# Substitutions in a minibinder against a luciferase family protein

The starting design was a 94-residue minibinder that set a small sheet and a helix against its target, a luciferase family protein from Pseudomonadota. Every structure and effect described here was computed, and none was measured.

Target sequence: MTEQHFPQFNGKHYGNLSGDLDLLPKPDYPLPIVAIGRARQELEWLANVPDAWIWHGVNPYDTANIIKTLADLCQKDTPTAFGYAQFVEVTDNPNEPARLFNNIYLRGGAKGLAEFWAQEQEKGLSHLALNLKPTNRPADEVLQELAEYVLTKF

Starting design: SLRFDDDENWFLVITFGPGGVLLEIARSADGSSYLRISSDGSEVGLSRPSERFARVVLRILRRIRRRLPDHPRLARALAAAERLVERALRRLQR

Predicted starting complex, target first:
Amino acid sequence: MTEQHFPQFNGKHYGNLSGDLDLLPKPDYPLPIVAIGRARQELEWLANVPDAWIWHGVNPYDTANIIKTLADLCQKDTPTAFGYAQFVEVTDNPNEPARLFNNIYLRGGAKGLAEFWAQEQEKGLSHLALNLKPTNRPADEVLQELAEYVLTKF
Amino acid sequence: SLRFDDDENWFLVITFGPGGVLLEIARSADGSSYLRISSDGSEVGLSRPSERFARVVLRILRRIRRRLPDHPRLARALAAAERLVERALRRLQR
Repeated sequence: MTEQHFPQFNGKHYGNLSGDLDLLPKPDYPLPIVAIGRARQELEWLANVPDAWIWHGVNPYDTANIIKTLADLCQKDTPTAFGYAQFVEVTDNPNEPARLFNNIYLRGGAKGLAEFWAQEQEKGLSHLALNLKPTNRPADEVLQELAEYVLTKF
Repeated sequence: SLRFDDDENWFLVITFGPGGVLLEIARSADGSSYLRISSDGSEVGLSRPSERFARVVLRILRRIRRRLPDHPRLARALAAAERLVERALRRLQR
């Protein structure tokens, strides 16, 4: 897997994690500095320079330790927020439990997926960047299901 | 019907915070087009919509409203988002 370089410090960008995420524009308020990928950066740099770090797929057992390490290394007032990307296949049965493959590919029904993400939130996860390309269903139907269950669960 | 395996990508960004969750529906082919809604209803935003993005998002919002549980603040935010998208779509269509 090719590591991605971090965006510039003075800019607010979501860089490509697998070529799937695009840069978001500056909204009506200053965007935080978000580091994408690792690109040879030490964890101490990630803990102290960006406001958030979004990495590629992460073993869920490691999420809490990564967040703790960032907090332990942080010299800022607020620890670097941590997030990661997933490829997501949303299945027809909303109650199908989520199953993770290779730490990056998540498959399940929209309610099962929301439950998986609630467990990651409890570990202190701040951001999820979800690529829905693996889902072979109408996009408006799937986005409606995910929006409904996420907005009402959290 | 619109599919995720077109030449363009759809993304869902979930951000957890003290006010609940912030959900962003974004499309890479439209550059920086996105819709943003917080679960507590305090934040609603629409950025740089294309006509195609606005049409898809409007359908999504209408379907959510038909299925929404009893969440008054969220229902108000979704209604506001729908009106935002309708206004943007009218401007794009002339």

The binder's first strand paired with a target strand, making backbone hydrogen bonds from Leu12, Ile14 and Phe16 to target Leu130, Leu128 and Ser126. Its other strands and first helix covered the target helix carrying Leu143 and Leu151. Binder Phe4 tucked in near the start of that helix, while binder Arg59 and Arg67 formed salt bridges with target Asp140 and Glu148.

Each mutant was compared with the parent sequence, meaning the best design up to that point. All substitutions were in the binder.

## 1. Phe16 to Ser

Phe16, on the first strand, lay against target Trp117, Gln121, Ser126, Leu128 and Phe154. With serine in place, predicted binding was far weaker than for the parent sequence, and the binder could not be placed reliably. A small polar side chain probably left this largely hydrophobic pocket unfilled.

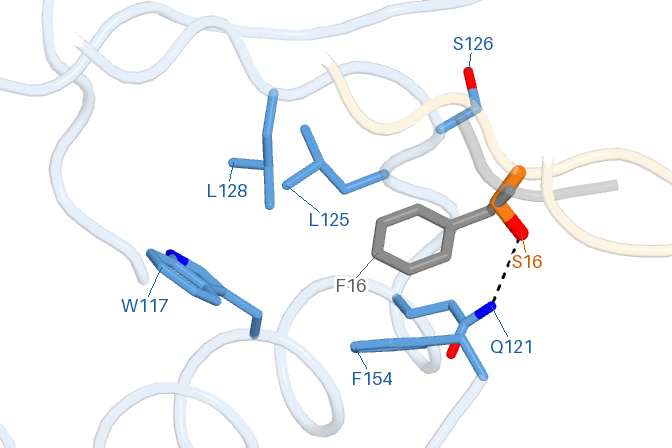
Phe16 to Ser, with the old side chain gray, the new one orange, and target residues including Trp117, Leu128 and Phe154 blue. Dashes in these pictures mark polar contacts in a single prediction; the discussion ignores those that don't recur across predictions.

## 2. Ser28 to Glu

Ser28 sat in a loop and made no consistent contact with the target. Against the parent sequence, the glutamate mutant was predicted to bind far more weakly. No dependable binding mode emerged, so contacts cannot explain the loss, though repulsion from nearby target Asp20 and Asp22 is a possibility.

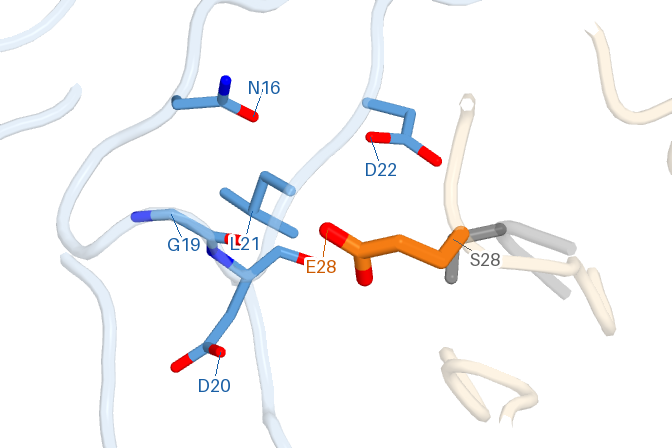
Ser28 to Glu, overlaid on the parent's pose, with target Asn16, Asp20, Leu21 and Asp22.

## 3. Ser38 to Asp

Ser38, on the third strand, only grazed target Leu151. The computed comparison put the aspartate mutant below the parent sequence. Asp38 was just as peripheral, but the binder shifted and its Phe16 lost contact with target Trp117. Aspartate generally suits strands poorly and may have disturbed the sheet.

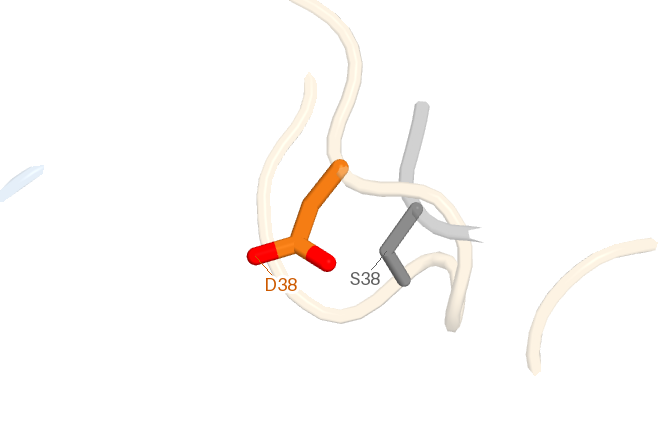
Ser38 to Asp, with no target residue near enough to be drawn.

## 4. Phe11 to Leu and Leu68 to Gln

Phe11, on the first strand, rested on target Asn131, while Leu68, in a loop, brushed target Thr152. For this pair, the predicted verdict was strongly unfavorable, and the complex had no trustworthy arrangement. Either losing the aromatic ring or making position 68 polar could have been responsible.

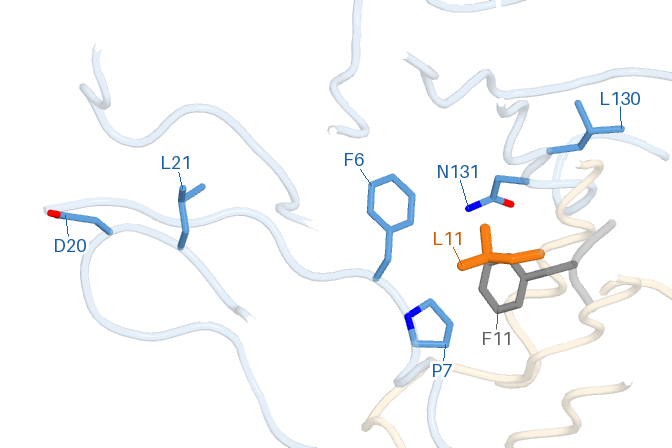
Phe11 to Leu, with target Phe6, Pro7, Leu130 and Asn131.

## 5. Val13 to Tyr and Thr15 to Asn

On the first strand, Val13 scarcely reached target Leu128, while Thr15 lay against target His127 and hydrogen-bonded to it. With both substitutions in place, modelled binding was far weaker than for the parent sequence, and the binder's position was uncertain. Replacing two beta-branched residues may have destabilized the pairing strand, although their effects could not be separated.

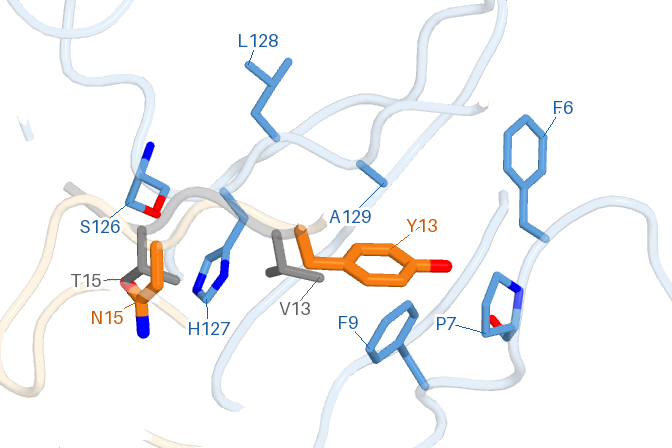
Val13 to Tyr and Thr15 to Asn, with target Phe9, His127, Leu128 and Ala129.

## 6. Arg36 to Leu and Ile37 to Val

On the third strand, Arg36 lightly touched target Pro27 and Ile37 leaned on target Leu151. Relative to the parent sequence, this mutant was expected to bind far more weakly. Neither new residue held a contact, and the binder moved. Its Asn9 gained a hydrogen bond to target Asn131, but its first strand lost packing against target Val150 and Trp117 and the hydrogen bond to His127. That loosening plausibly accounted for the decline.

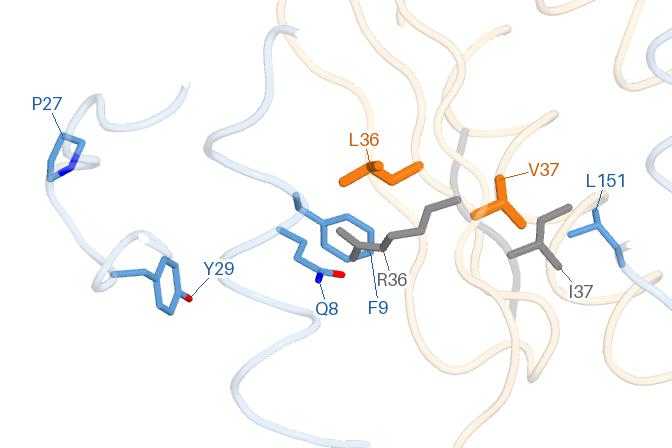
Arg36 to Leu and Ile37 to Val, with target Phe9, Pro27, Tyr29 and Leu151.

## 7. Asp5 to Thr

Asp5, in the N-terminal loop, made glancing contact with target Lys133. The threonine mutant came out better than the parent sequence in the prediction and was carried forward. Thr5 itself remained marginal, but binder Asp6 formed a salt bridge with Lys133. Binder Leu12 also reached target Leu132 and Leu143, while binder Ile25 left Leu143. The benefit seemed indirect, perhaps a resettling of this acidic loop.

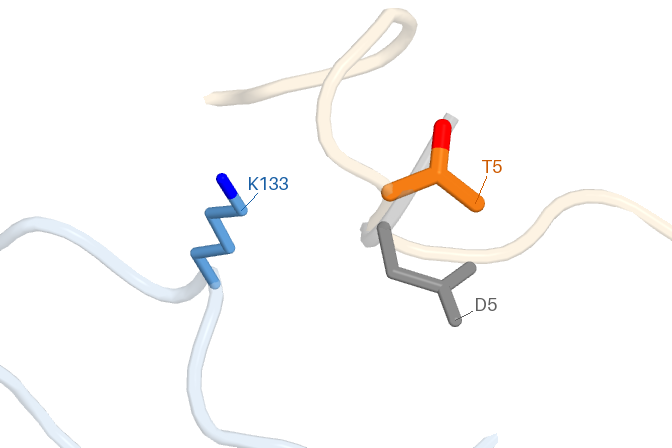
Asp5 to Thr, with target Lys133.

## 8. Phe4 to Met

Phe4 nestled among target Leu132, Lys133, Thr135, Ala139, Val142 and Leu143. For methionine here, the computed verdict was unfavorable. Met4 kept all those neighbors except Lys133 and added a backbone hydrogen bond to target Arg137, but binder Asp6 lost its salt bridge and binder Ile37 came off target Leu151. A rigid ring probably filled this hollow better than a flexible chain.

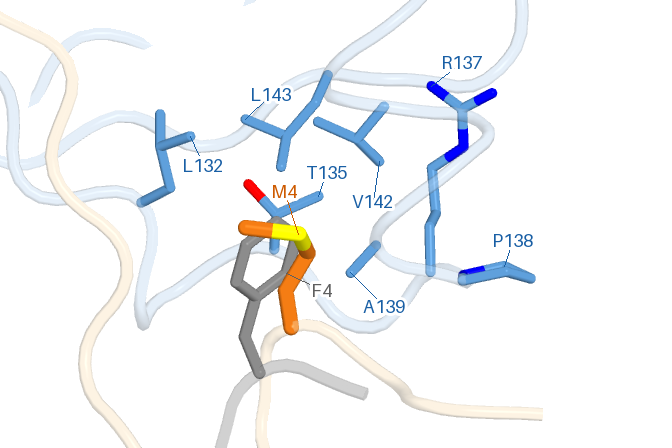
Phe4 to Met, with target Leu132, Thr135, Arg137, Val142 and Leu143.

## 9. Ile37 to Val

Ile37, which lay on target Leu151, was now shortened on its own. With valine in place, predicted binding was about the same as for the parent sequence, which was retained. Val37 only skimmed Leu151, and binder Asn9 picked up target Lys133. This suggested that Arg36 to Leu, alone or in combination, lay behind the sixth mutant's decline, although the parent had since changed.

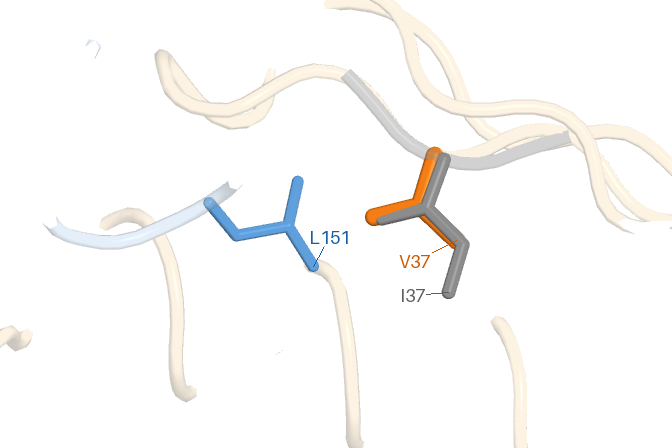
Ile37 to Val, with target Leu151.

## 10. Phe11 to Tyr and Ala26 to Gly

Phe11 now touched target Pro7 and Asn131, and Ala26, on the second strand, also met Pro7. Set against the parent sequence, the mutant was predicted to be equivalent, and it was not kept. Tyr11 stayed on Pro7 and hydrogen-bonded to the backbone of target Gln8 but left Asn131, while Gly26 made no lasting contact. Binder Glu8 replaced Asp6 in the salt bridge to target Lys133. Gains and losses may simply have cancelled.

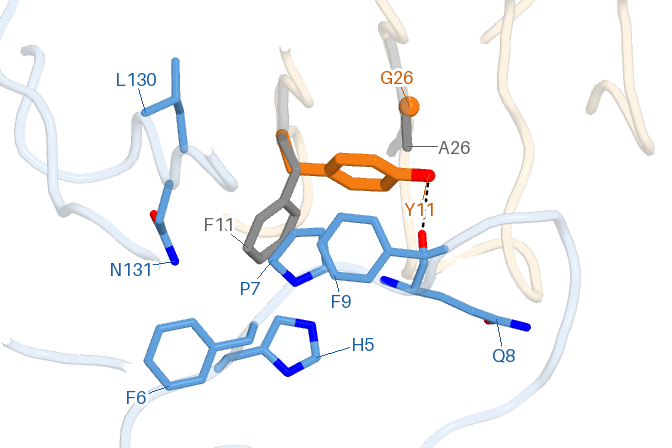
Phe11 to Tyr and Ala26 to Gly, with target Pro7, Gln8, Phe9 and Asn131.

## 11. Arg63 to Glu

Arg63, on the first helix, formed a salt bridge with target Asp140 in this parent. In the modelled comparison, the charge reversal fared worse than the parent sequence. Glu63 lay against target Gln144 instead, and binder Leu12 lost target Leu143. Trading a salt bridge for a negative charge beside an acidic surface was the likely cost.

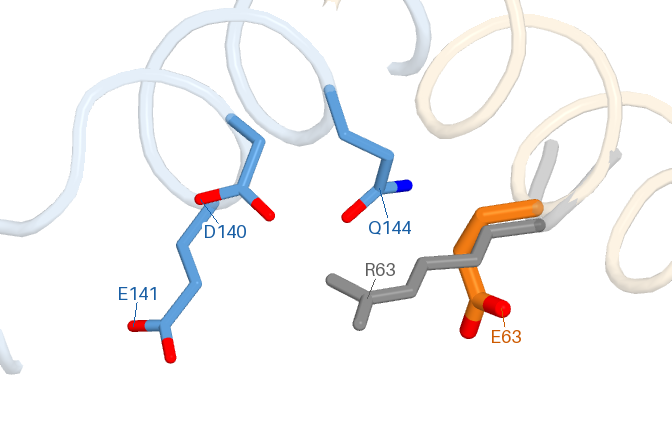
Arg63 to Glu, with target Asp140, Glu141 and Gln144.

## 12. Ile14 to Ala and Glu24 to Met

Ile14, on the first strand, pressed against target Trp117, Leu130 and Val150, and Glu24, on the second, touched target Phe9. Taken together, the substitutions drew a strongly unfavorable prediction. Ala14 kept only its backbone bond to target Leu128, and Met24 found no stable partner. The binder shifted, its Trp10 and Leu12 leaving target Leu143 and Leu146. A cavity at position 14 was a plausible cause, but Met24 may have contributed.

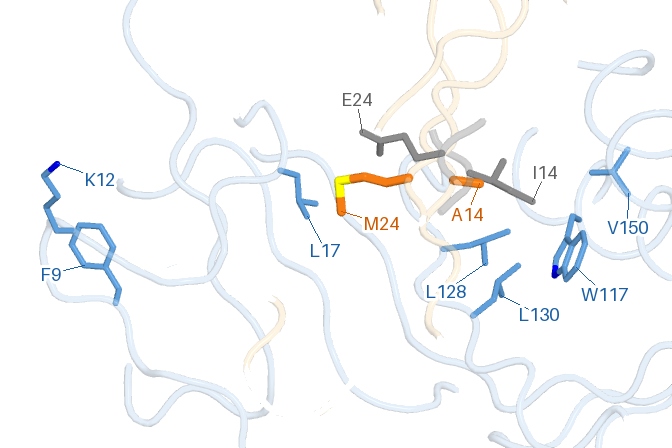
Ile14 to Ala and Glu24 to Met, with target Phe9, Trp117, Leu128, Leu130 and Val150.

## 13. Phe11 to Trp and Ala26 to Ile

Phe11 and Ala26 both met target Pro7, with Phe11 also on target Asn131. With tryptophan and isoleucine in place, predicted binding was stronger than for the parent sequence, and both were carried forward. Trp11 spanned target His5, Phe6, Pro7, Ala129, Leu130 and Asn131, while Ile26 reached target Pro7 and Phe9. Broader nonpolar coverage apparently outweighed the loss of binder Asp6's salt bridge, though neither substitution was tested alone.

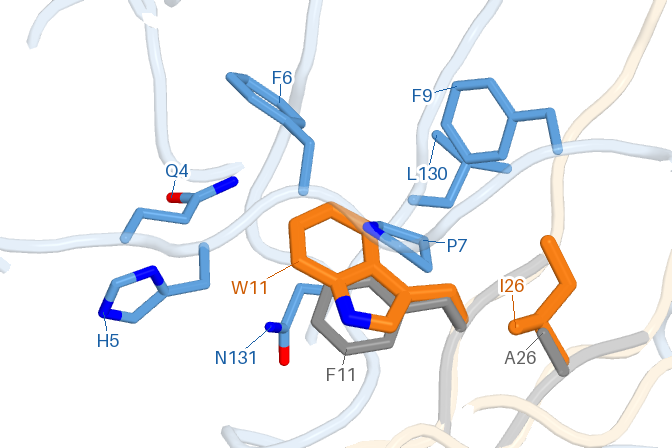
Phe11 to Trp and Ala26 to Ile, with target His5, Phe6, Pro7, Phe9 and Asn131.

## 14. Leu23 to Met and Leu74 to Ala

Leu23, on the second strand, covered target Ala147 and Leu151, and Leu74, on the second helix, also met Leu151. Compared with the parent sequence, computed binding was weaker. Met23 kept the same partners, whereas Ala74 no longer reached the target, and binder Trp10 lost its backbone bond to target Leu132. Thinner packing around Leu151 was a reasonable explanation, but either substitution could have mattered.

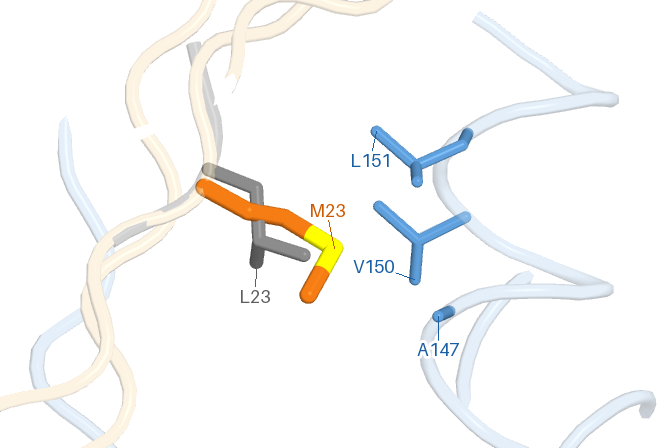
Leu23 to Met, with target Ala147, Val150 and Leu151.

## 15. Ile60 to Ala

Ile60, on the first helix, sat against target Asp140, Leu143 and Gln144. The prediction placed the alanine mutant above the parent sequence, and it became the new parent. Ala60 kept the same neighbors, while binder Thr5 gained hydrogen bonds to target Lys133 and Asn136. The smaller side chain may have eased a tight fit between the helices and let the N-terminal loop settle.

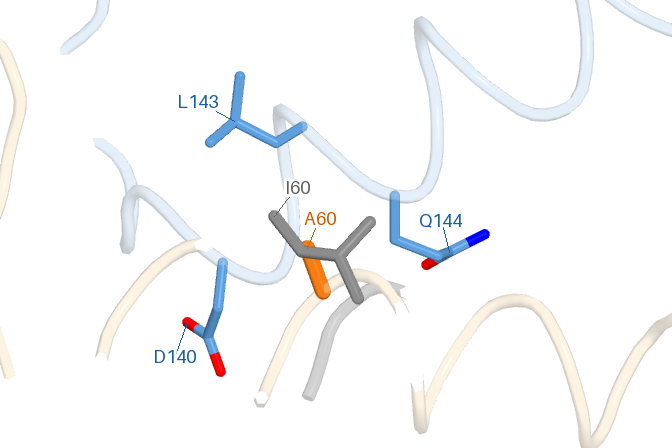
Ile60 to Ala, with target Asp140, Leu143 and Gln144.

## 16. Val13 to Leu

Val13 by now contacted target Phe9 and Ala129. For leucine, the predicted verdict was neutral, and the parent sequence stayed. Leu13 held Ala129 but lost Phe9, and hydrogen bonds to target Asn131 and Lys133 passed to other binder residues. The site seemed to tolerate a slightly larger aliphatic group without profiting from it.

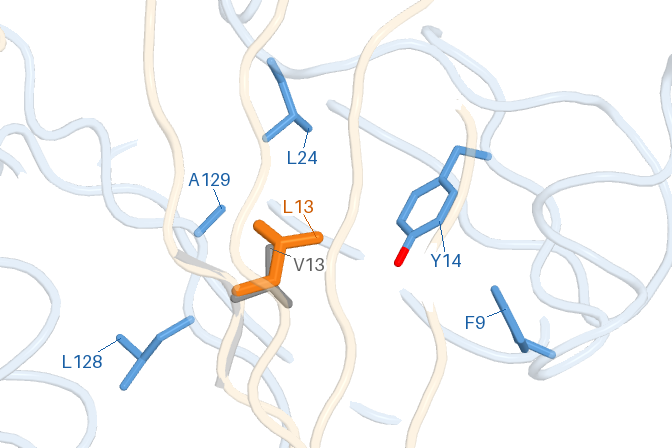
Val13 to Leu, with target Phe9, Tyr14, Leu24 and Ala129.

## 17. Arg63 to Glu

This substitution returned in a parent where Arg63 lay along target Asp140, Glu141 and Gln144. With glutamate in place, expected binding was about the same as for the parent sequence, so arginine stayed. Glu63 touched only Gln144, while binder Arg73 gained hydrogen bonds to the backbone of target Leu151 and Thr152. Unlike the earlier parent, this one had no salt bridge at position 63 to lose, which may explain the different result.

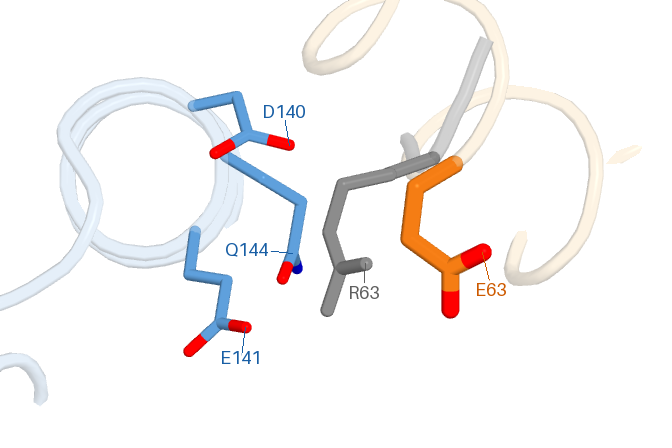
Arg63 to Glu, with target Asp140, Glu141 and Gln144.

## The final design and what the target favors

The best design was the fifteenth mutant, which combined Asp5 to Thr, Phe11 to Trp, Ala26 to Ile and Ile60 to Ala. It was predicted to bind far better than the starting design, and its interface was modelled with confidence.

Final design: SLRFTDDENWWLVITFGPGGVLLEIIRSADGSSYLRISSDGSEVGLSRPSERFARVVLRALRRIRRRLPDHPRLARALAAAERLVERALRRLQR

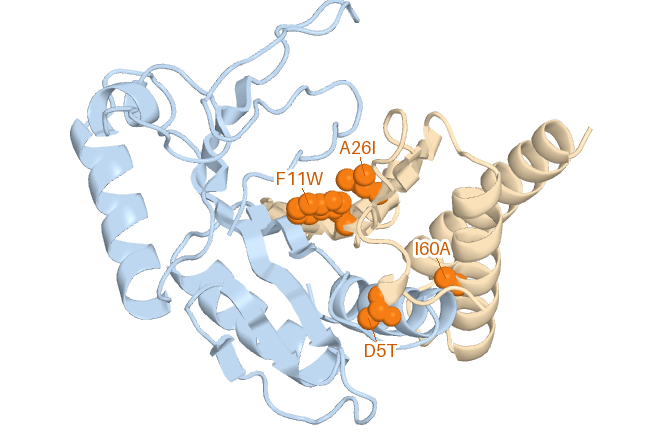
The final complex, with the target pale blue, the binder pale orange and the side chains that differ from the start as orange spheres.

The predictions favored a binder that paired a strand with target residues 126 to 132 and backed it with substantial hydrophobic side chains. Binder Phe16 and Ile14 covered the patch around target Trp117, and binder Phe4 suited the hollow near target Leu132 and Val142 better than methionine did. Binder Val21, Leu23 and Leu74 supplied nonpolar cover for target Leu151, with either isoleucine or valine acceptable at position 37.

The predicted gains came from tryptophan at binder position 11 together with isoleucine at 26 against the target's N-terminal segment, a small residue at 60 facing the target helix, and threonine in place of aspartate at 5. Binder Arg59 and Arg67 complemented that helix's acidic residues, while Arg63 was preferred over glutamate only in the parent where it formed a salt bridge.

The predictions argued against a small polar residue at binder position 16 and against acidic residues at 28 and 38, even though those two sites initially had little or no contact with the target. With less certainty, because the substitutions came in pairs, they also argued against shrinking binder residues 11, 14 or 74, replacing Arg36 with leucine, or giving up beta branching at both 13 and 15.